A proline in a short loop is the landmark of this site on an XRE family transcriptional regulator from Bacillales. It follows a glycine and a methionine, between helices rich in lysine and arginine. The binder is a helical minibinder of 92 residues.

Target sequence: MVSNKLREIRKKVGMPVSELARRTEVSRQTITNIELYGQVPNGILMLKICDVLNKEPKEIFFNQSAMHG

Starting binder: SLSKKEKKKYIKELKKLLKELKKLIKGGGRKEVEKVAKKIAKILAKVSKESKQLRNAMSYFNAELDKLAAGIAYDADMETDVVEFVIEILEN

Here is the predicted structure of the unmutated complex.
């Protein structure tokens, strides 16, 4: 299961939801679905988000390691 | 940096102005929206001194306010999103 820290990281850099949506060319609802409801973005969107926030994918999107224990 | 009392004051003012802004975006004219947005910008200028996070958020608000003041298309959702975001930051 892919989890994410998108909301925390976006907030830390001071970026409103509207701006992330604009730069990644998706709706505000798409960003909200990822942040609050755990929707897993496709690979292209995942890379766009990471590029906008200047983060590596593993810093935002990660497999919950507890699944291995 | 802002005291706890000052933060509470600004949070209260921002919530009041956000409610007014949302109402005016729906049914008011551009000049009425601009007037409320300028009041918000003054508060954002004061609270933004607390962190780079808040200064970055303020820059998005001010960019849209500049468009509004210039009579060109602006992003009303950006304006309300930034105020909500700043309130959230100040409350935490």
């Amino acid at each position: 299961m892919v989890s994410n820290k998108l909301r925390e990281i976006r907030k830390k850099v001071g970026m409103p939801v509207s701006e992330l949506a604009r730069r990644t060319e998706v709706s505000r609802q798409t960003i909200t679905n990822i942040e609050l409801y755990g929707q897993v973005p496709n690979g292209i969107l995942m890379l766009k988000i990471c590029d906008v926030l200047n983060k590596e994918p593993k810093e935002i999107f990660f497999n919950q390691s507890a699944m291995h224990g | 940096s802002l005291s706890k009392k000052e933060k509470k004051k600004y949070i209260k003012e921002l919530k009041k102005l956000l409610k007014e802004l949302k109402k005016l975006i729906k049914g008011g004219g551009r000049k009425e929206v601009e007037k409320v947005a300028k009041k918000i910008a003054k508060i954002l200028a004061k609270v933004s001194k607390e962190s780079k996070q808040l200064r970055n958020a303020m820059s998005y608000f001010n960019a849209e306010l500049d468009k509004l003041a210039a009579g060109i298309a602006y992003d009303a959702d950006m304006e309300t999103d930034v105020v909500e975001f700043v309130i959230e930051i100040l409350e935490n």

Every structure and outcome here is a computed prediction, untested by experiment. The binder meets the target's P16 and its surroundings with helices 3 and 4. Each trial mutates the reference, meaning the best binder so far.

## Trial 1: A45K+D77N+E84S+N92D

Binder A45 and E84 have no steady target contact, D77 packs against the target's R28, and the terminal N92 grazes its K11. Is this variant predicted to bind more strongly or more weakly than the starting design?

Prediction: More strongly, so it becomes the reference, with all four mutations carried forward. N77 adds a hydrogen bond to R28, and D92 forms a salt bridge with K11, while K45 and S84 stay out of contact. The new polar links plausibly help, though no mutation is isolated.

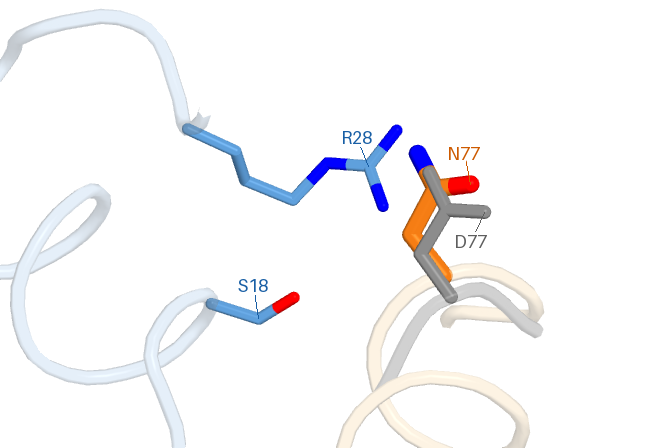
D77N is shown near target S18 and R28, with the old side chain gray, the new one orange and target residues blue. Dashes in these pictures mark polar contacts in a single prediction; some don't hold up in repeat predictions, and the text doesn't count them.

## Trial 2: V36A+Y60Q+F85I+D92Q

Binder V36 makes no lasting contact. Y60 rests on the target's P16 and E19, F85 covers its K11, G14, M15 and P16, and D92 pairs with its K11. Is the variant predicted to bind worse than the reference?

Prediction: Yes, far worse. No reliable binding pose emerges. Two rings and a charge disappear together, so the cause cannot be singled out.

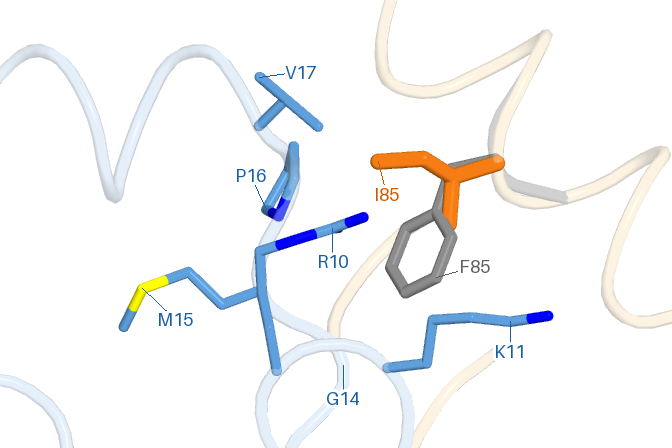
F85I is overlaid on the reference pose, near target K11, G14, M15 and P16.

## Trial 3: Y60W+N77R+D81P+D92E

Binder Y60 lies on target P16 and E19, N77 bonds to R28, and D92 pairs with K11. Binder D81 hydrogen-bonds to the backbone and side chain of target S18 and forms a salt bridge with R28. Is this set positive, negative or null for predicted affinity?

Prediction: Strongly negative, most likely. The binder's placement becomes uncertain. Proline may disrupt helix 4 while removing its acid, and R77 could repel R28.

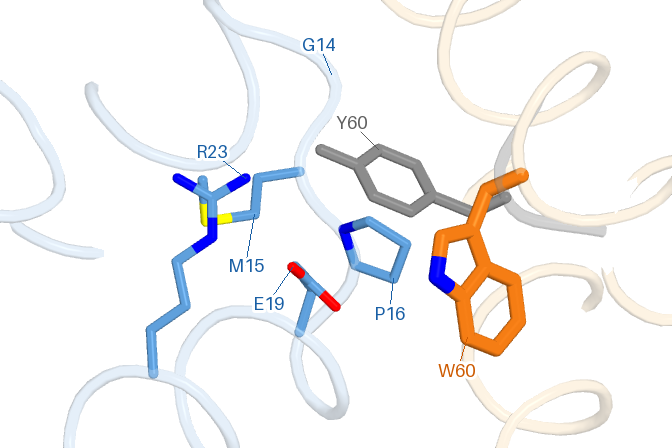
Y60W is overlaid on the reference pose, near target P16, E19 and R23.

## Trial 4: N56Y

Binder N56, in helix 3, hydrogen-bonds to the backbone of target V13 and touches G14. Should tyrosine make a stronger or weaker binder in the model?

Prediction: Weaker, with no well-defined complex. A short amide suits exposed backbone, and a long aromatic side chain probably cannot make the same bond.

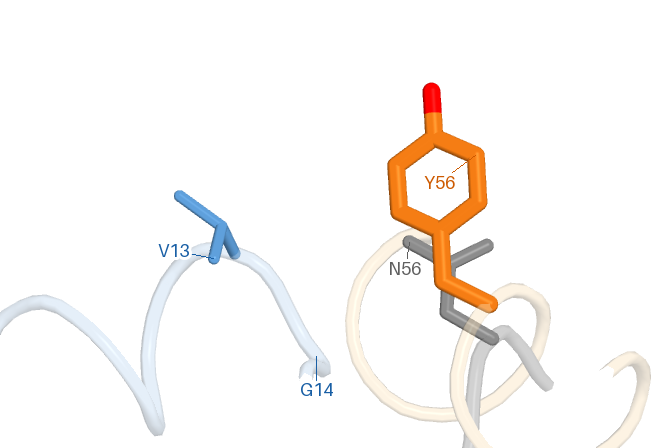
N56Y is shown beside target V13 and G14.

## Trial 5: N56V+A57N+N77E+M78H

On helix 3, binder N56 bonds to target V13 and A57 brushes G14. On helix 4, N77 bonds to target R28, and M78 lies across P16, S18 and E19. Is binding expected to be worse?

Prediction: Yes, worse, and the pose is unresolved. E77 could in principle attract R28, but valine has no side-chain hydrogen bond to offer and histidine is more polar and rigid than methionine. Their separate effects are unknown.

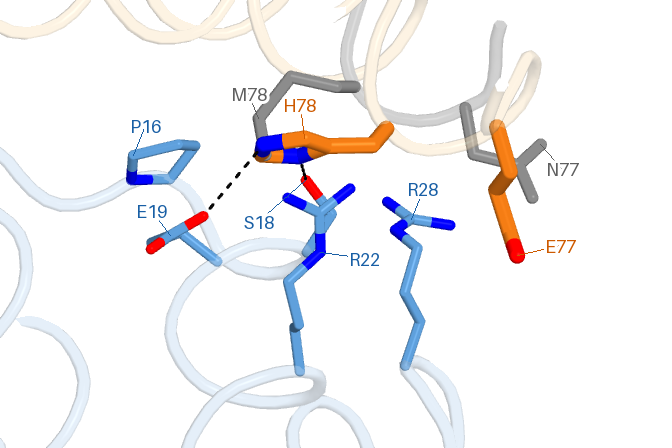
M78H+N77E is shown near target P16, S18, E19 and R28.

## Trial 6: L54A

Binder L54 sits in helix 3 without steady target contact. Would you rate L54A positive, negative or null for modelled affinity?

Prediction: Negative, most likely. A54 makes no steady contact either, but binder Q53 loses its hydrogen bond to the backbone of target K11, and binder F85 loses its packing on M15 and P16. Leucine may support the helices that present these side chains.

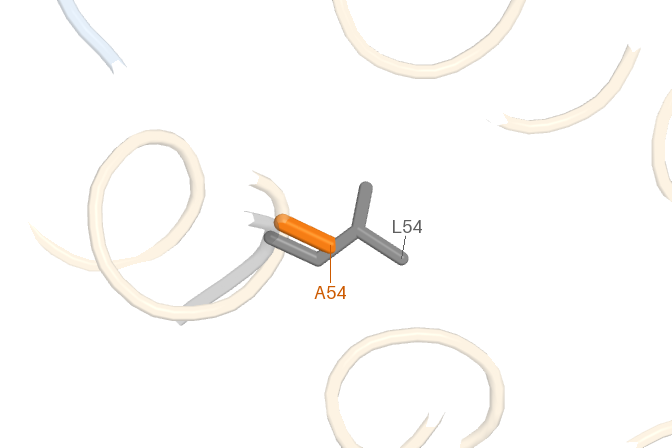
L54A is shown with no target residue close enough to draw.

## Trial 7: M78Y+D81G+V82Y+E88D

Along binder helix 4, M78 and V82 press on target P16, D81 holds S18 and R28, and E88 forms a salt bridge with R7. Is the variant a stronger or weaker binder by prediction?

Prediction: Much weaker, without a dependable pose. The tyrosines may crowd P16, glycine removes the side-chain bonds to S18 and R28, and the shorter D88 may fall short of R7.

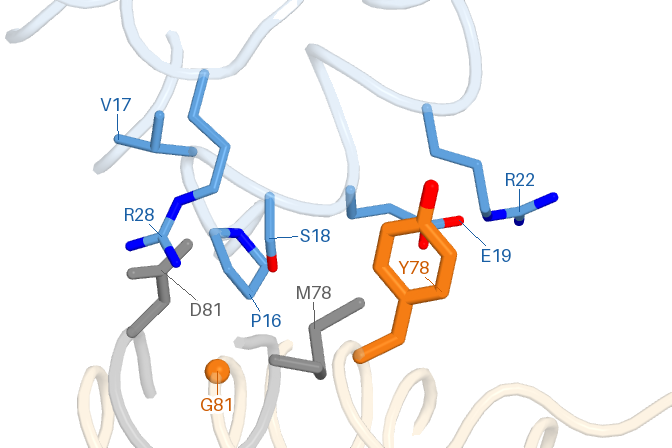
M78Y+D81G is shown near target P16, S18, E19 and R28.

## Trial 8: F85Y

Binder F85 lies against the target's K11 and its G14–P16 loop. Does adding a hydroxyl worsen predicted binding?

Prediction: Yes, it does. The model no longer settles on a pose. The hydroxyl adds length and polarity, which this close packing contact may not accommodate.

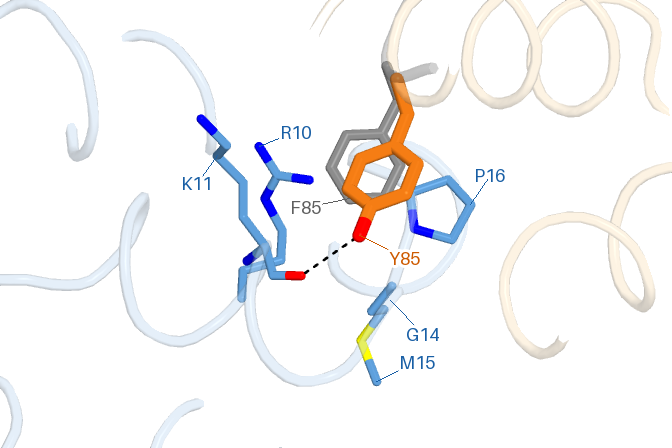
F85Y is shown beside target K11, G14, M15 and P16.

## Trial 9: A57Y

Binder A57, in helix 3, only just reaches target G14. Is tyrosine here positive, negative or null for computed affinity?

Prediction: Strongly negative, most likely, with no trustworthy placement. Glycine lets a helix approach closely, so alanine's light contact may signal a lack of room rather than a cavity to fill.

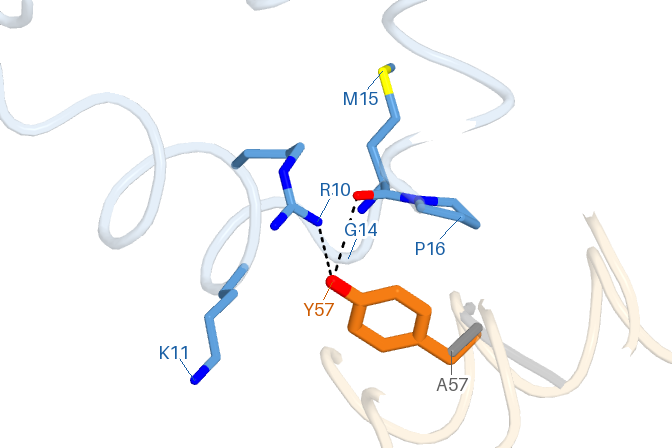
A57Y is shown near target G14, M15 and P16.

## Trial 10: Q53E+A57E+F85E+E88F

Binder Q53 bonds to the backbone of target K11 and packs against K11 and K12. A57 skims the target's G14, F85 covers its loop, and E88 pairs with its R7. Is stronger or weaker binding expected?

Prediction: Far weaker, and no clear pose remains. Acids might seem suited to a basic site, but these replace a hydrogen-bond donor and nonpolar groups, while the acid facing R7 is removed. Placement probably matters more than overall charge.

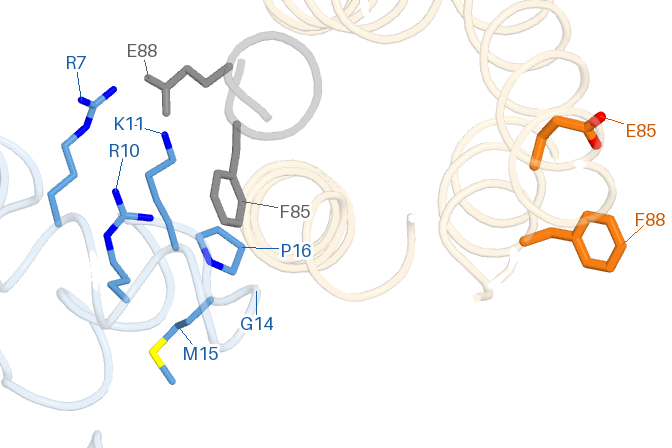
F85E+E88F is overlaid on the reference pose, near target R7, K11 and P16.

## Trial 11: A57P+N77S+F85R+E88D

Binder A57 and F85 both face target G14, N77 bonds to R28, and E88 reaches R7. Is this combination predicted to bind worse?

Prediction: Yes, much worse. The complex cannot be modelled with confidence. Proline may distort helix 3, and R85 would bring positive charge beside target K11, though neither effect is isolated.

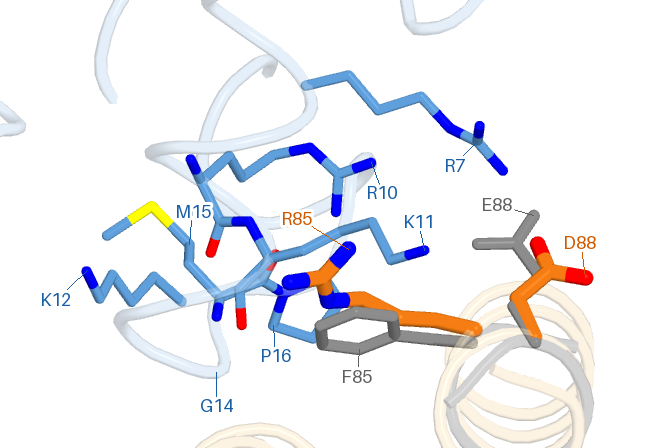
F85R+E88D is overlaid on the reference pose, near target R7, R10 and K11.

## Trial 12: A57L

Binder A57 offers only a methyl group near target G14. Does leucine rate as positive, negative or null for predicted affinity?

Prediction: Negative, most likely, and the docking is uncertain. The loss is smaller than with tyrosine, consistent with a cramped position where extra bulk is costly.

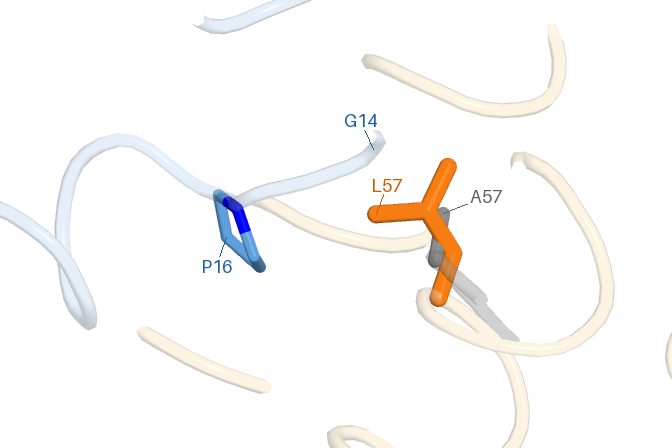
A57L is shown beside target G14 and P16.

## Trial 13: Y60W

Binder Y60, in helix 3, packs against target P16 and E19. Does tryptophan alone make the modelled binder stronger or weaker?

Prediction: Far weaker, with no convincing pose. Aromatic rings often pack well on proline, but the wider indole may not fit here, and it lacks tyrosine's hydroxyl. This mutation could by itself account for the loss in trial 3.

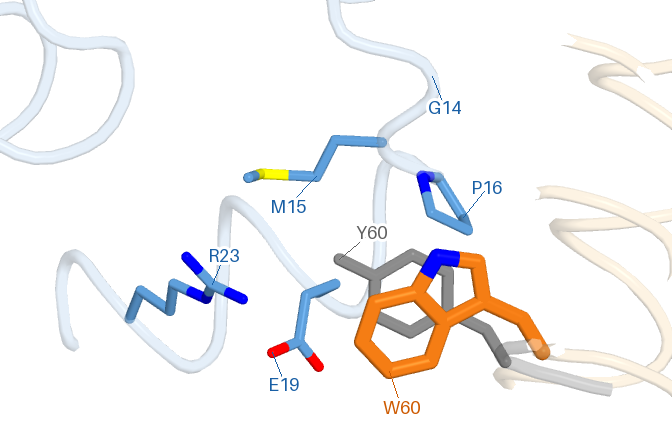
Y60W is shown near target P16, E19 and R23.

## Trial 14: Q53M+M78L+E88K+D92K

Binder Q53 bonds to the backbone of target K11, and M78 covers P16, S18 and E19. Binder E88 and D92 pair with target R7 and K11, respectively. Is predicted binding worse than the reference's?

Prediction: Yes, worse, and the binding geometry is unclear. Both lysines would face like charges, and methionine cannot replace glutamine's hydrogen bond. The effect of M78L is hidden among these changes.

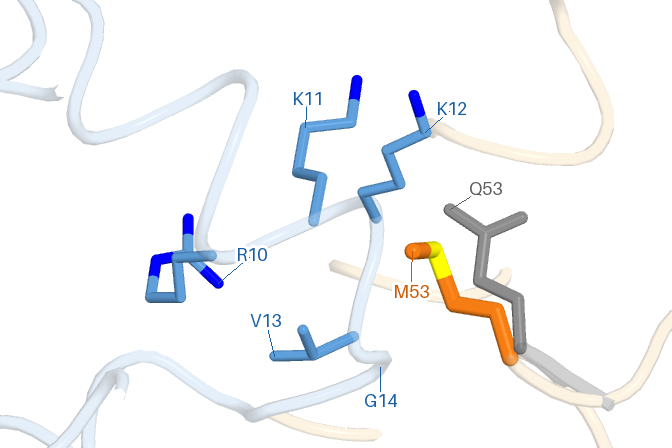
Q53M is overlaid on the reference pose, near target K11, K12 and V13.

## Trial 15: E88R

Binder E88, late in helix 4, forms a salt bridge with target R7. Is E88R positive, negative or null for expected affinity?

Prediction: Strongly negative, most likely. No firm pose is found. The reversal probably turns attraction into repulsion near the target's R7, R10 and K11.

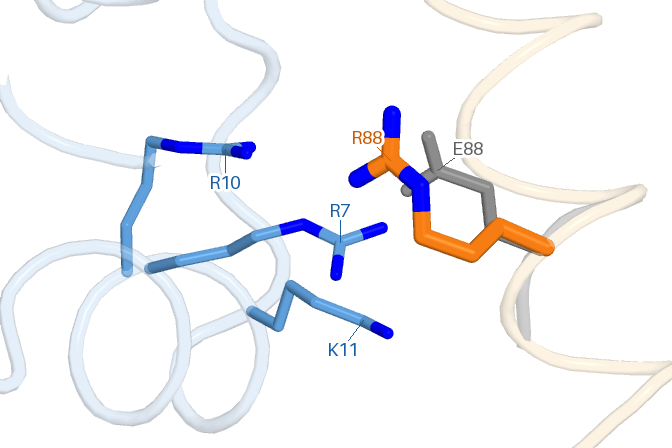
E88R is overlaid on the reference pose, near target R7, R10 and K11.

## Trial 16: N77Y+D81Y+F85Y+D92I

Binder N77 and D81 engage target R28, and D81 also holds S18. Binder F85 covers the target loop, and D92 pairs with K11. Is this variant predicted to be stronger or weaker?

Prediction: Much weaker, with its position on the target undetermined. F85Y is already unfavorable alone, and removing the acids that face R28 and K11 plausibly adds to the cost.

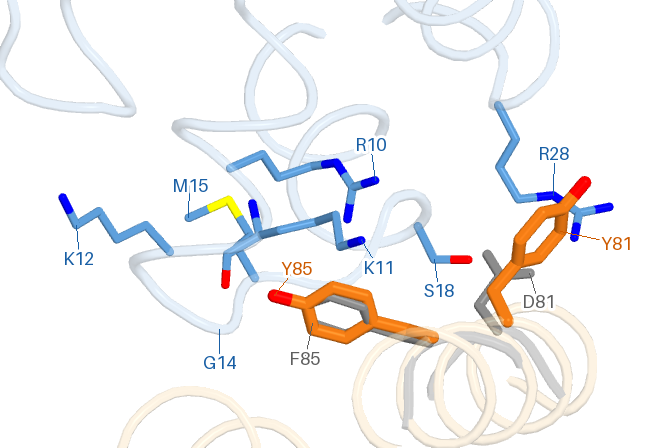
F85Y+D81Y is overlaid on the reference pose, near target K11, G14, S18 and R28.

## Trial 17: F85L

Binder F85, in helix 4, packs against target K11, G14, M15 and P16. Is leucine predicted to bind worse here?

Prediction: No, far better, and F85L joins the reference. L85 touches the same target residues, while binder D81 loses some packing on S18, so the contacts alone do not explain the gain. A smaller, more flexible nonpolar side chain may sit more comfortably against the loop. Isoleucine branches closer to the backbone and appears only alongside other mutations, so trial 2 does not contradict this.

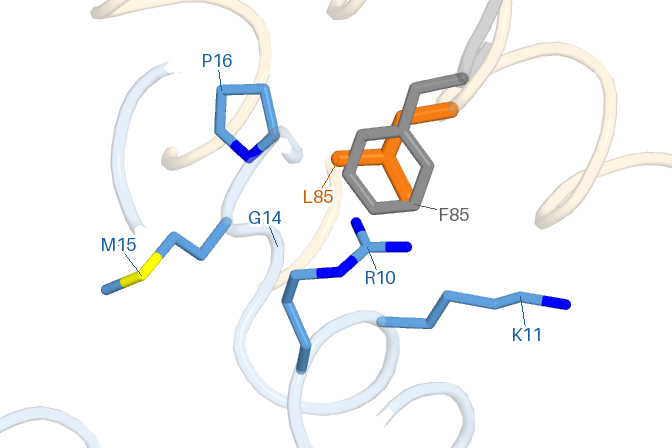
F85L is shown beside target K11, G14, M15 and P16.

## What this target wants

The best design overall is A45K+D77N+E84S+F85L+N92D, with a confidently modelled interface and far better predicted binding than the start.

Final binder: SLSKKEKKKYIKELKKLLKELKKLIKGGGRKEVEKVAKKIAKILKKVSKESKQLRNAMSYFNAELDKLAAGIAYDANMETDVVSLVIEILED

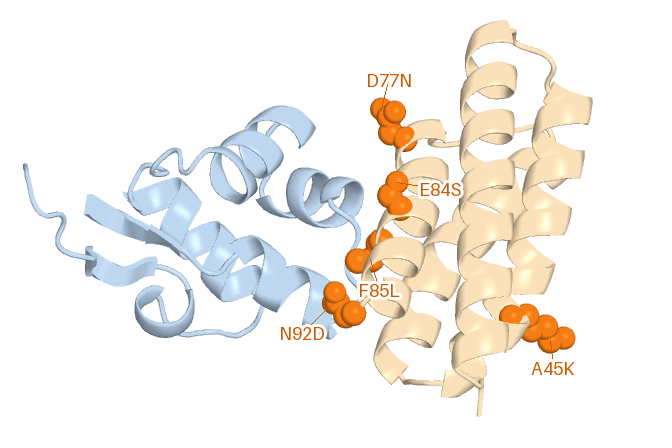
The final complex shows the target in pale blue, the binder in pale orange and the side chains changed from the start as orange spheres.

The predictions favor closely fitted packing around the target's P16, supplied by binder Y60, M78, V82 and L85. Leucine is preferred to phenylalanine or tyrosine at 85. Tyrosine is preferred to tryptophan at 60, where it also hydrogen-bonds to target R23 in the final model.

Along the target's exposed backbone, the models favor amides at binder 53 and 56, which bond to K11 and V13. Binder 57 is best kept small, and in the final complex its alanine forms a backbone-to-backbone hydrogen bond with target G14. Behind these contacts, L54 appears to provide support.

At the edges, the predictions favor acids facing the target's basic residues. Binder D81 holds S18 and R28, with N77 alongside, E88 pairs with R7 and K11, and D92 pairs with K11. Of these positions, only 88 is tested alone.

The models argue against extra bulk at binder 56, 57, 60 and 85, positive charge at 88, and trimming L54. Prolines in the contact helices also look unfavorable, although they appear only in combinations.